# Fitting a minibinder to oligoribonuclease

This site on oligoribonuclease poses a mixed chemical problem. A tryptophan and a leucine offer nonpolar surface, but they lie among acidic, basic and other polar groups. A binder has to cover the greasy parts while compensating the polar ones for the water it displaces.

Target sequence: MSFDKQNLIWIDLEMTGLDPEKERIIEIATIVTDKNLNILAEGPVLAVHQSDELLNKMNDWCQKTHSENGLIERIKASKLTERAAELQTLDFLKKWVPKGASPICGNSIAQDKRFLVKYMPDLADYFHYRHLDVSTLKELAARWKPEILEGFKKENTHLALDDIRESIKELAYYREHFMKLD

Starting minibinder, 92 residues: SLDPALRAFAEFAEKGEVKDENSASTLLQVAYQIDKRGFQPELRQMIAEASPEGAEAMVELLEKARAFAVELGNDDLVARIDAVLRDYRARQ

A model of the two together, with the target as the first chain:
């Protein structure tokens, strides 16, 4: 269990909405795996403080979802800025992965990257520029081997860290059932 | 059980009205959550299994979501919605 340039950084963000020009980051979580998808370490799960004004402007989906999963309460109680959360995440990642070595890993990760570039640019720069987006493999499986899709059932989760664990499990599932690795 | 995002989309198609900024943003958020959670195949199947009226309502809802994604400049989400619409049209 060691620092290695082949380790992978998995990330999930929650935001107040979809437009990075108007919306802000409200939660960040990370997990580091080795190249074989074994979890090496789970990073801090951080709620980012945002103003009541910003939170009250969220659309109905975000209002309902973040209220029901307890995130609104964590945001209001948090003293962390986006920068402070960025620094804590970097302090964790530096123990496991060299700067620039890992692609950004997750599901539909391009949206997360847009927010990182704007609001956590040092963290954005910590990744290699490539993406490891598990959703790409699901699209290929749907076209080339649709029968395997029913074999993976995502657990109903309400926590960012659990969502990352599900992404890792999903990639491992495609490795087993969709890829030929003799 | 049906994922909350897929359920919200179906309910929106059945009863919702896109008439203001909040409802448009909510619709787009639901579409994004379906994409992020990798439920495009399930969405395609839900449309395929619906009555003709239900399928038409869901397609109209996707077209509205697409229009809002275009307005926001979210090209990735536009492309993903287009893929679902293209698959539906190919089955007609």
């Amino acid at each position: 269990m060691s620092f290695d340039k082949q380790n992978l950084i998995w990330i999930d963000l929650e935001m107040t909405g979809l437009d990075p020009e108007k919306e802000r980051i409200i939660e960040i979580a990370t997990i580091v795996t080795d190249k074989n998808l074994n979890i090496l370490a789970e990073g801090p799960v951080l709620a980012v403080h945002q103003s009541d004004e910003l939170l009250n402007k969220m659309n109905d989906w975000c209002q309902k979802t973040h209220s029901e999963n307890g995130l609104i309460e964590r945001i209001k109680a948090s003293k962390l800025t986006e920068r402070a959360a960025e620094l804590q995440t970097l302090d964790f990642l530096k123990k496991w992965v060299p700067k620039g070595a890992s692609p950004i890993c997750g599901n539909s990760i391009a949206q997360d990257k847009r927010f990182l570039v704007k609001y956590m640019p040092d963290l954005a720069d910590y990744f290699h520029y490539r993406h490891l987006d598990v959703s790409t493999l699901k699209e290929l499986a749907a076209r080339w081997k649709p029968e395997i899709l029913e074999g993976f059932k995502k657990e109903n989760t309400h926590l960012a860290l659990d969502d990352i664990r599900e992404s890792i499990k999903e990639l491992a599932y495609y490795r087993e059932h969709f890829m030929k690795l003799d | 059980s049906l994922d909350p995002a897929l359920r919200a989309f179906a309910e929106f198609a059945e009863k919702g009205e896109v008439k203001d900024e909040n409802s448009a943003s909510t619709l787009l958020q639901v579409a994004y959550q379906i994409d992020k959670r990798g439920f495009q195949p399930e969405l395609r199947q839900m449309i395929a299994e619906a009555s003709p009226e239900g399928a038409e309502a869901m397609v109209e809802l996707l077209e509205k979501a697409r229009a809002f994604a275009v307005e926001l400049g979210n090209d990735d989400l536009v492309a993903r919605i287009d893929a679902v619409l293209r698959d539906y049209r190919a089955r007609q």

All structures and effects on binding described here are computed rather than measured. Each variant is compared with the parent sequence, the best design up to that point, and all mutations are in the binder.

## 1. S25R/D35N/F68R

With S25R/D35N/F68R, predicted affinity falls sharply. In the parent's helix 2, S25 hydrogen-bonds to target N59 and D35 to target S108, while F68 in binder helix 4 has no stable contact. The variant cannot be placed reliably, so its contacts are unknown. Arginine may be too bulky at position 25, but the three effects cannot be separated.

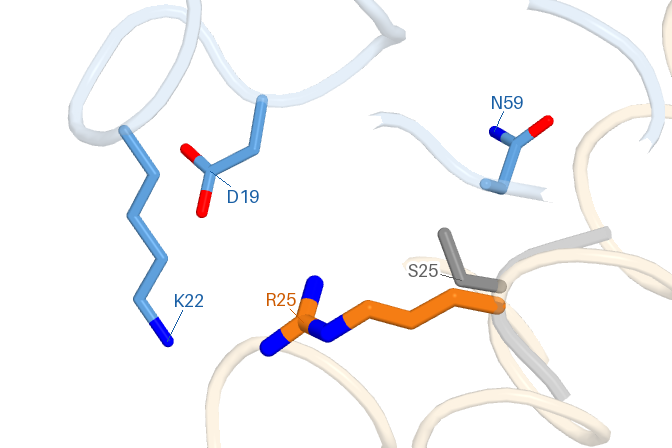
S25R near target D19, K22 and N59, with the old side chain gray, the new one orange and target residues blue. Here and below, any dashes link polar atoms that lie close in one sampled model; the discussion ignores those that don't recur across predictions.

## 2. Q33M/R44W

Q33M/R44W brings a large predicted loss. Binder Q33, in helix 2, originally rests against target W61, and binder R44, in helix 3, forms a salt bridge with target E139 despite the nearby positive charge of R143. No dependable complex emerges. Tryptophan would relieve that repulsion but forfeit the salt bridge, possibly a poor trade.

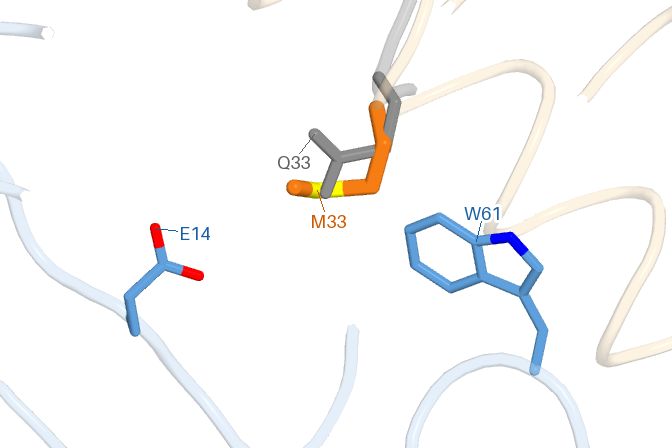
Q33M beside target E14 and W61.

## 3. V30L/Y32F/P41Y

V30L/Y32F/P41Y comes out far behind in the prediction. The parent's V30 touches target W61, its Y32 meets target L18 and Q111, and its P41, in helix 3, lies against target K138 and L149. The new binding geometry is uncertain. Added bulk or the missing tyrosine hydroxyl could be responsible.

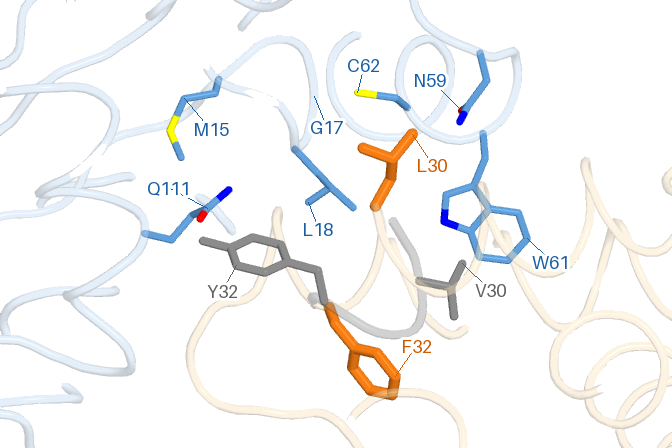
Y32F and V30L with target residues including L18, W61 and Q111.

## 4. G38V/D76E

The predicted effect of G38V/D76E is strongly negative. The backbone of binder G38 hydrogen-bonds to target K138, while binder D76, in helix 5, only grazes target A110. There is no trustworthy structure to inspect, but glycine allows backbone angles that valine resists, and the loop between binder helices 2 and 3 may need them.

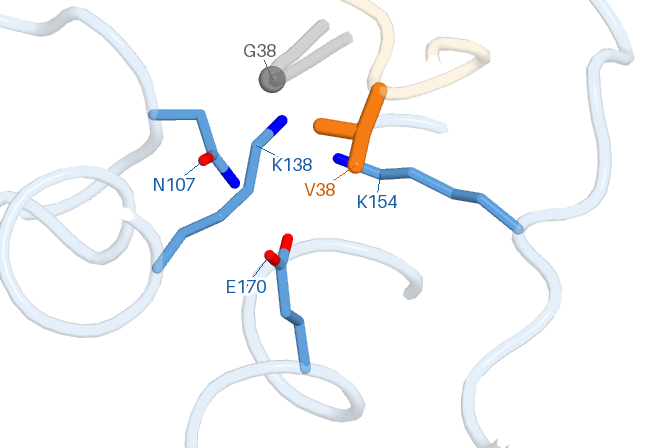
G38V near target N107, K138, K154 and E170.

## 5. P4M/N22P/Y32V

P4M/N22P/Y32V is expected to reduce affinity greatly. The parent's P4, in helix 1, hardly reaches target W61, but its N22 hydrogen-bonds to target D60 and its Y32 covers target L18 and Q111. Proline lacks asparagine's side-chain amide, and valine lacks tyrosine's reach. Either might explain why the variant has no reliable placement.

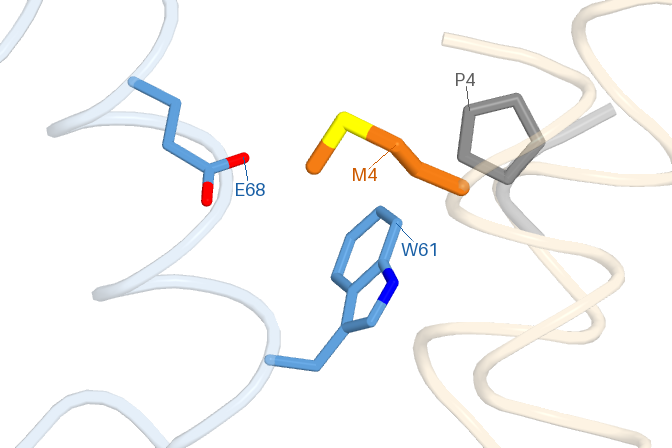
P4M with target W61 and E68.

## 6. S25F/K36R/G38E

Predicted affinity falls steeply for S25F/K36R/G38E. Binder K36, in helix 2, originally pairs with target D12 and leans on target S108. Arginine keeps the charge but changes its shape, while the other mutations again enlarge position 25 and remove the loop glycine. Crowding is plausible, though the modelled complex is too uncertain to confirm it.

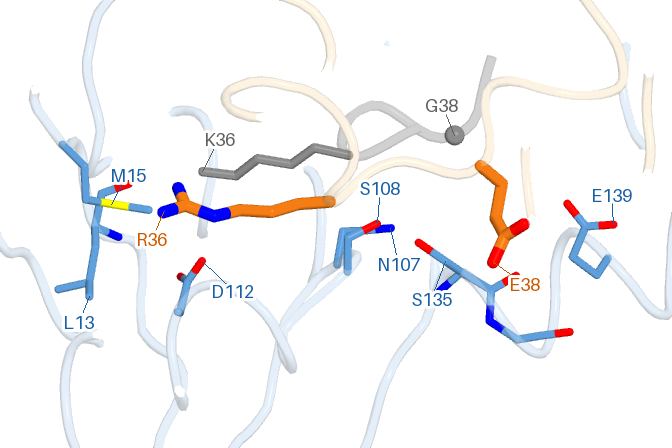
K36R and G38E laid onto the parent's pose, near target residues including S108, D112 and E139.

## 7. A8W/Q29F/P41E

A8W/Q29F/P41E gives a predicted loss. In binder helix 1, W8 touches target W61 as alanine did. In helix 2, F29 extends its packing to target M15 and G17 but cannot keep glutamine's hydrogen bond to target N59. Binder E41 exchanges proline's packing for a position near the like charge of target E150.

Hydrogen bonds from binder N22 and the S25 backbone also disappear, although binder Q40 gains one to target K138. The extra packing apparently fails to repay the polar costs.

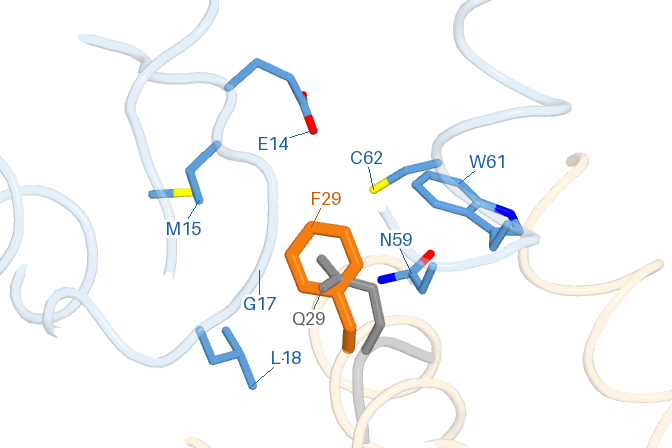
Q29F among target residues including M15, L18, N59 and W61.

## 8. E17A/R37G/D87E

E17A/R37G/D87E leaves predicted affinity about the same. Binder positions 17, in a loop, and 87, in helix 5, make no lasting contact before or after. At the end of helix 2, R37G loses a backbone hydrogen bond to target K154, while binder R80 gains one to target S135. The arginine at 37 seems dispensable, but the parent sequence stays.

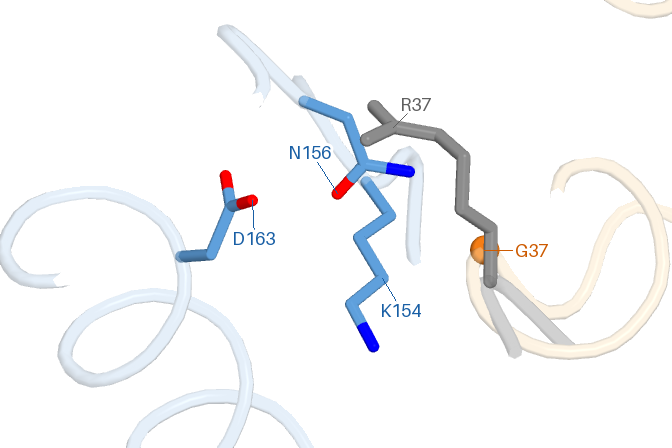
R37G near target K154, N156 and D163.

## 9. P4K/Q29S

For P4K/Q29S, the predicted loss is large. Binder P4 is peripheral, whereas Q29 nestles among target L18, W61 and C62 and hydrogen-bonds to target N59. Serine is probably too short to do both jobs, although no credible new complex is available and the lysine may contribute.

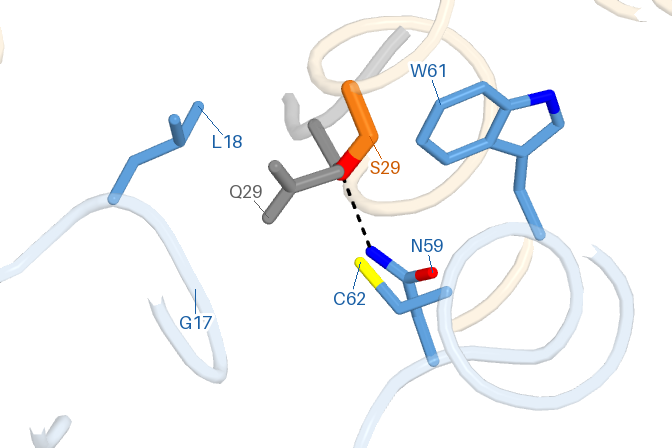
Q29S with target G17, L18, N59, W61 and C62.

## 10. S25A/L72I

With S25A/L72I, predicted affinity rises. Binder A25 gives up serine's hydrogen bonds to target N59. In helix 4, where leucine only brushed target D19, I72 sits against target L18 and D19 and makes a backbone hydrogen bond to target R114. Binder R80 also gains a bond to target S135.

Closer seating of helix 4 may outweigh the lost bonds, and small size may matter more than polarity at position 25. Both mutations enter the parent sequence.

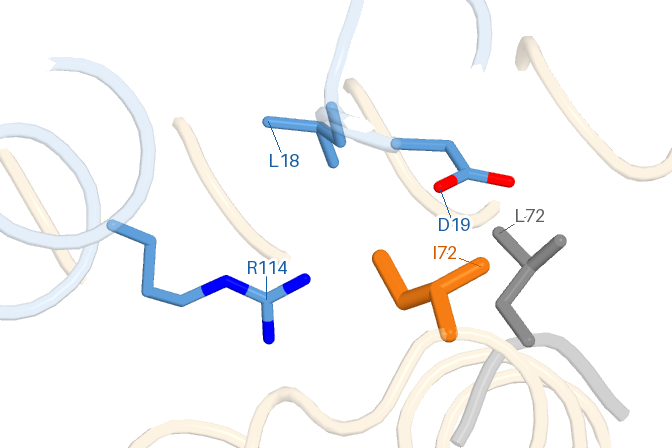
L72I beside target L18, D19 and R114.

## 11. A31V/L61M/F68R

A31V/L61M/F68R comes out ahead in the prediction. Binder position 31, in helix 2, and positions 61 and 68, in helix 4, have no persistent target contact before or after, so contacts do not explain the gain. All three mutations are carried forward. F68R also appeared in variant 1, a reminder that a losing combination does not condemn each member.

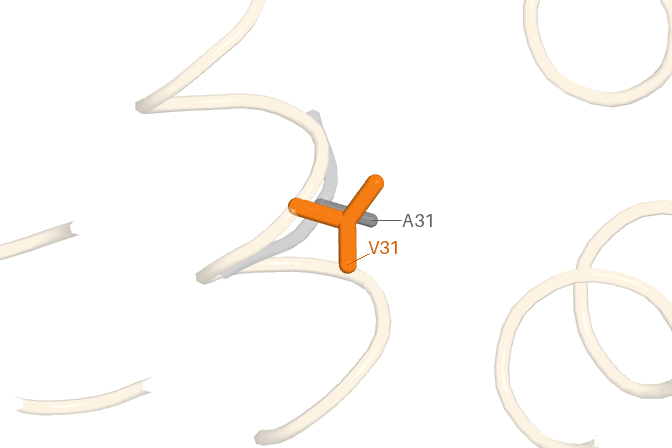
A31V, with no target residue close enough to be drawn.

## 12. R37Y/D76Y

The predicted effect of R37Y/D76Y is roughly neutral. Where arginine made only glancing contact, binder Y37 lies against target N156, H158 and D163, hydrogen-bonding to the last two. Binder Y76 adds target S108 to the existing A110 contact. Meanwhile, binder R80 leaves target D133 and S135 for E139. The cost of stripping water from polar groups may cancel the additions, and neither mutation is kept.

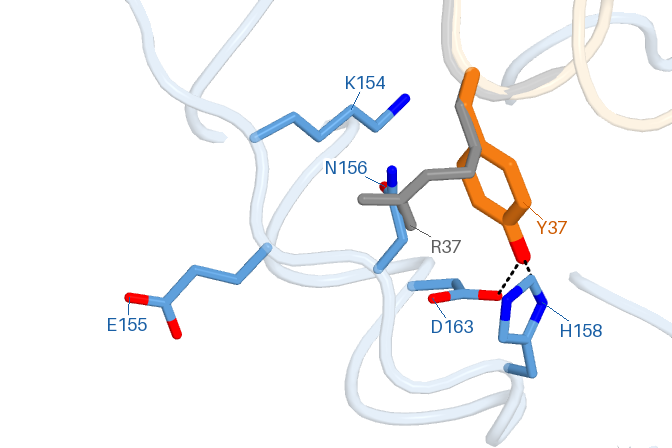
R37Y with target residues including N156, H158 and D163.

## 13. N74I/L77G

N74I/L77G is expected to reduce affinity. The binder's loop residue N74 hydrogen-bonds to target Q111 and touches target R114, whereas isoleucine contacts target L18 instead. Glycine at binder position 77 removes leucine's packing against target Q111 and may loosen helix 5. Losing both Q111 contacts is a likely cause, though other contacts shift too.

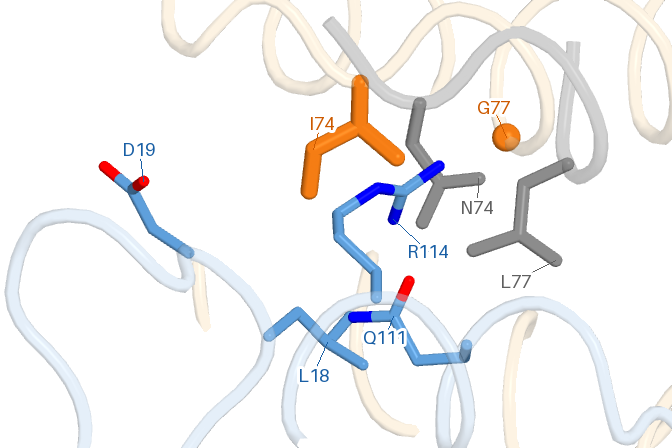
N74I and L77G near target L18, D19, Q111 and R114.

## 14. V59A/I72Q/N74A

V59A/I72Q/N74A comes out about level in the prediction and is not adopted. Binder position 59, in helix 4, stays off the interface. Binder Q72 loses target L18 but retains the D19 contact and the backbone bond to R114, while binder A74 gives up the hydrogen bond to target Q111. Neither original side chain appears essential, suggesting that variant 13 suffers more from L77G or from the added isoleucine.

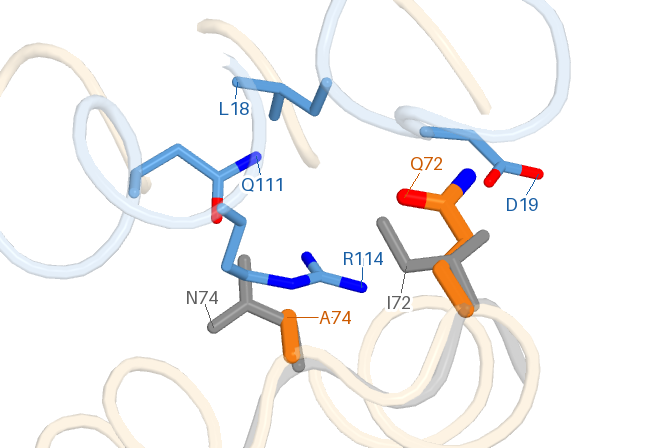
I72Q and N74A near target L18, D19, Q111 and R114.

## 15. Q33Y/R37T

Predicted affinity falls with Q33Y/R37T. Binder Y33 keeps the contact with target W61 and adds a hydrogen bond to target E14, while binder T37 remains marginal, near target K154. These contacts offer no clear reason for the loss. Because other replacements at 37 appear tolerated, suspicion rests on the bulkier residue at 33.

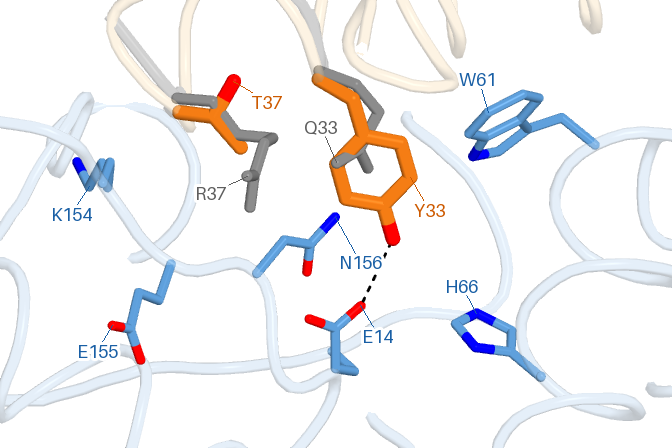
Q33Y and R37T with target residues including E14, W61 and K154.

## What the predictions favor

The best design is variant 11, which carries S25A/A31V/L61M/F68R/L72I. Its predicted affinity is far above that of the start, and its interface is modelled with confidence.

Final sequence: SLDPALRAFAEFAEKGEVKDENSAATLLQVVYQIDKRGFQPELRQMIAEASPEGAEAMVEMLEKARARAVEIGNDDLVARIDAVLRDYRARQ

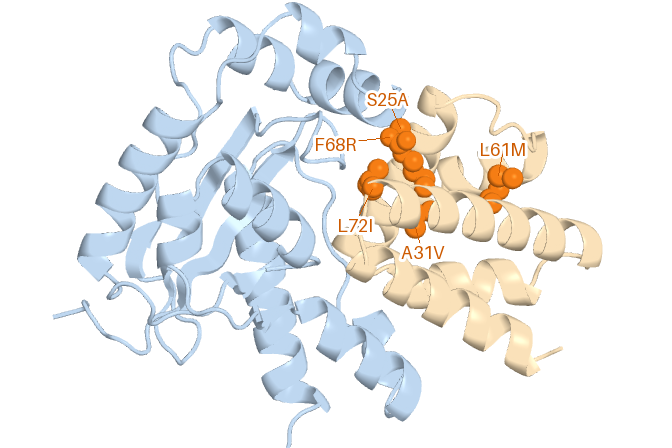
The final complex, with the target pale blue, the binder pale orange and side chains that differ from the start as orange spheres.

The predictions favor a binder whose helix 2 covers target L18 and W61, using L28, Q29, V30, Y32 and Q33, helped by A5 and A8 of helix 1. Glutamine seems to suit position 29 because it both packs and hydrogen-bonds. Around this patch, charges are complementary: binder K36 meets target D12 and E14, binder E42 meets target K138, and binder R44 meets target E139. Binder N22 and D35 add hydrogen bonds to target D60 and S108, respectively.

The favored binder also has a small residue at 25, glycine at 38, proline at 41, a side chain at 72 that reaches target D19, and leucine at 77 against target Q111. Since all mutations were tested in groups, the cautions are tentative: avoid bulk at 25, replacing the glutamines at 29 and 33 or the tyrosine at 32, and an acid at 41 near target E150. Extra contacts alone do not guarantee a predicted gain.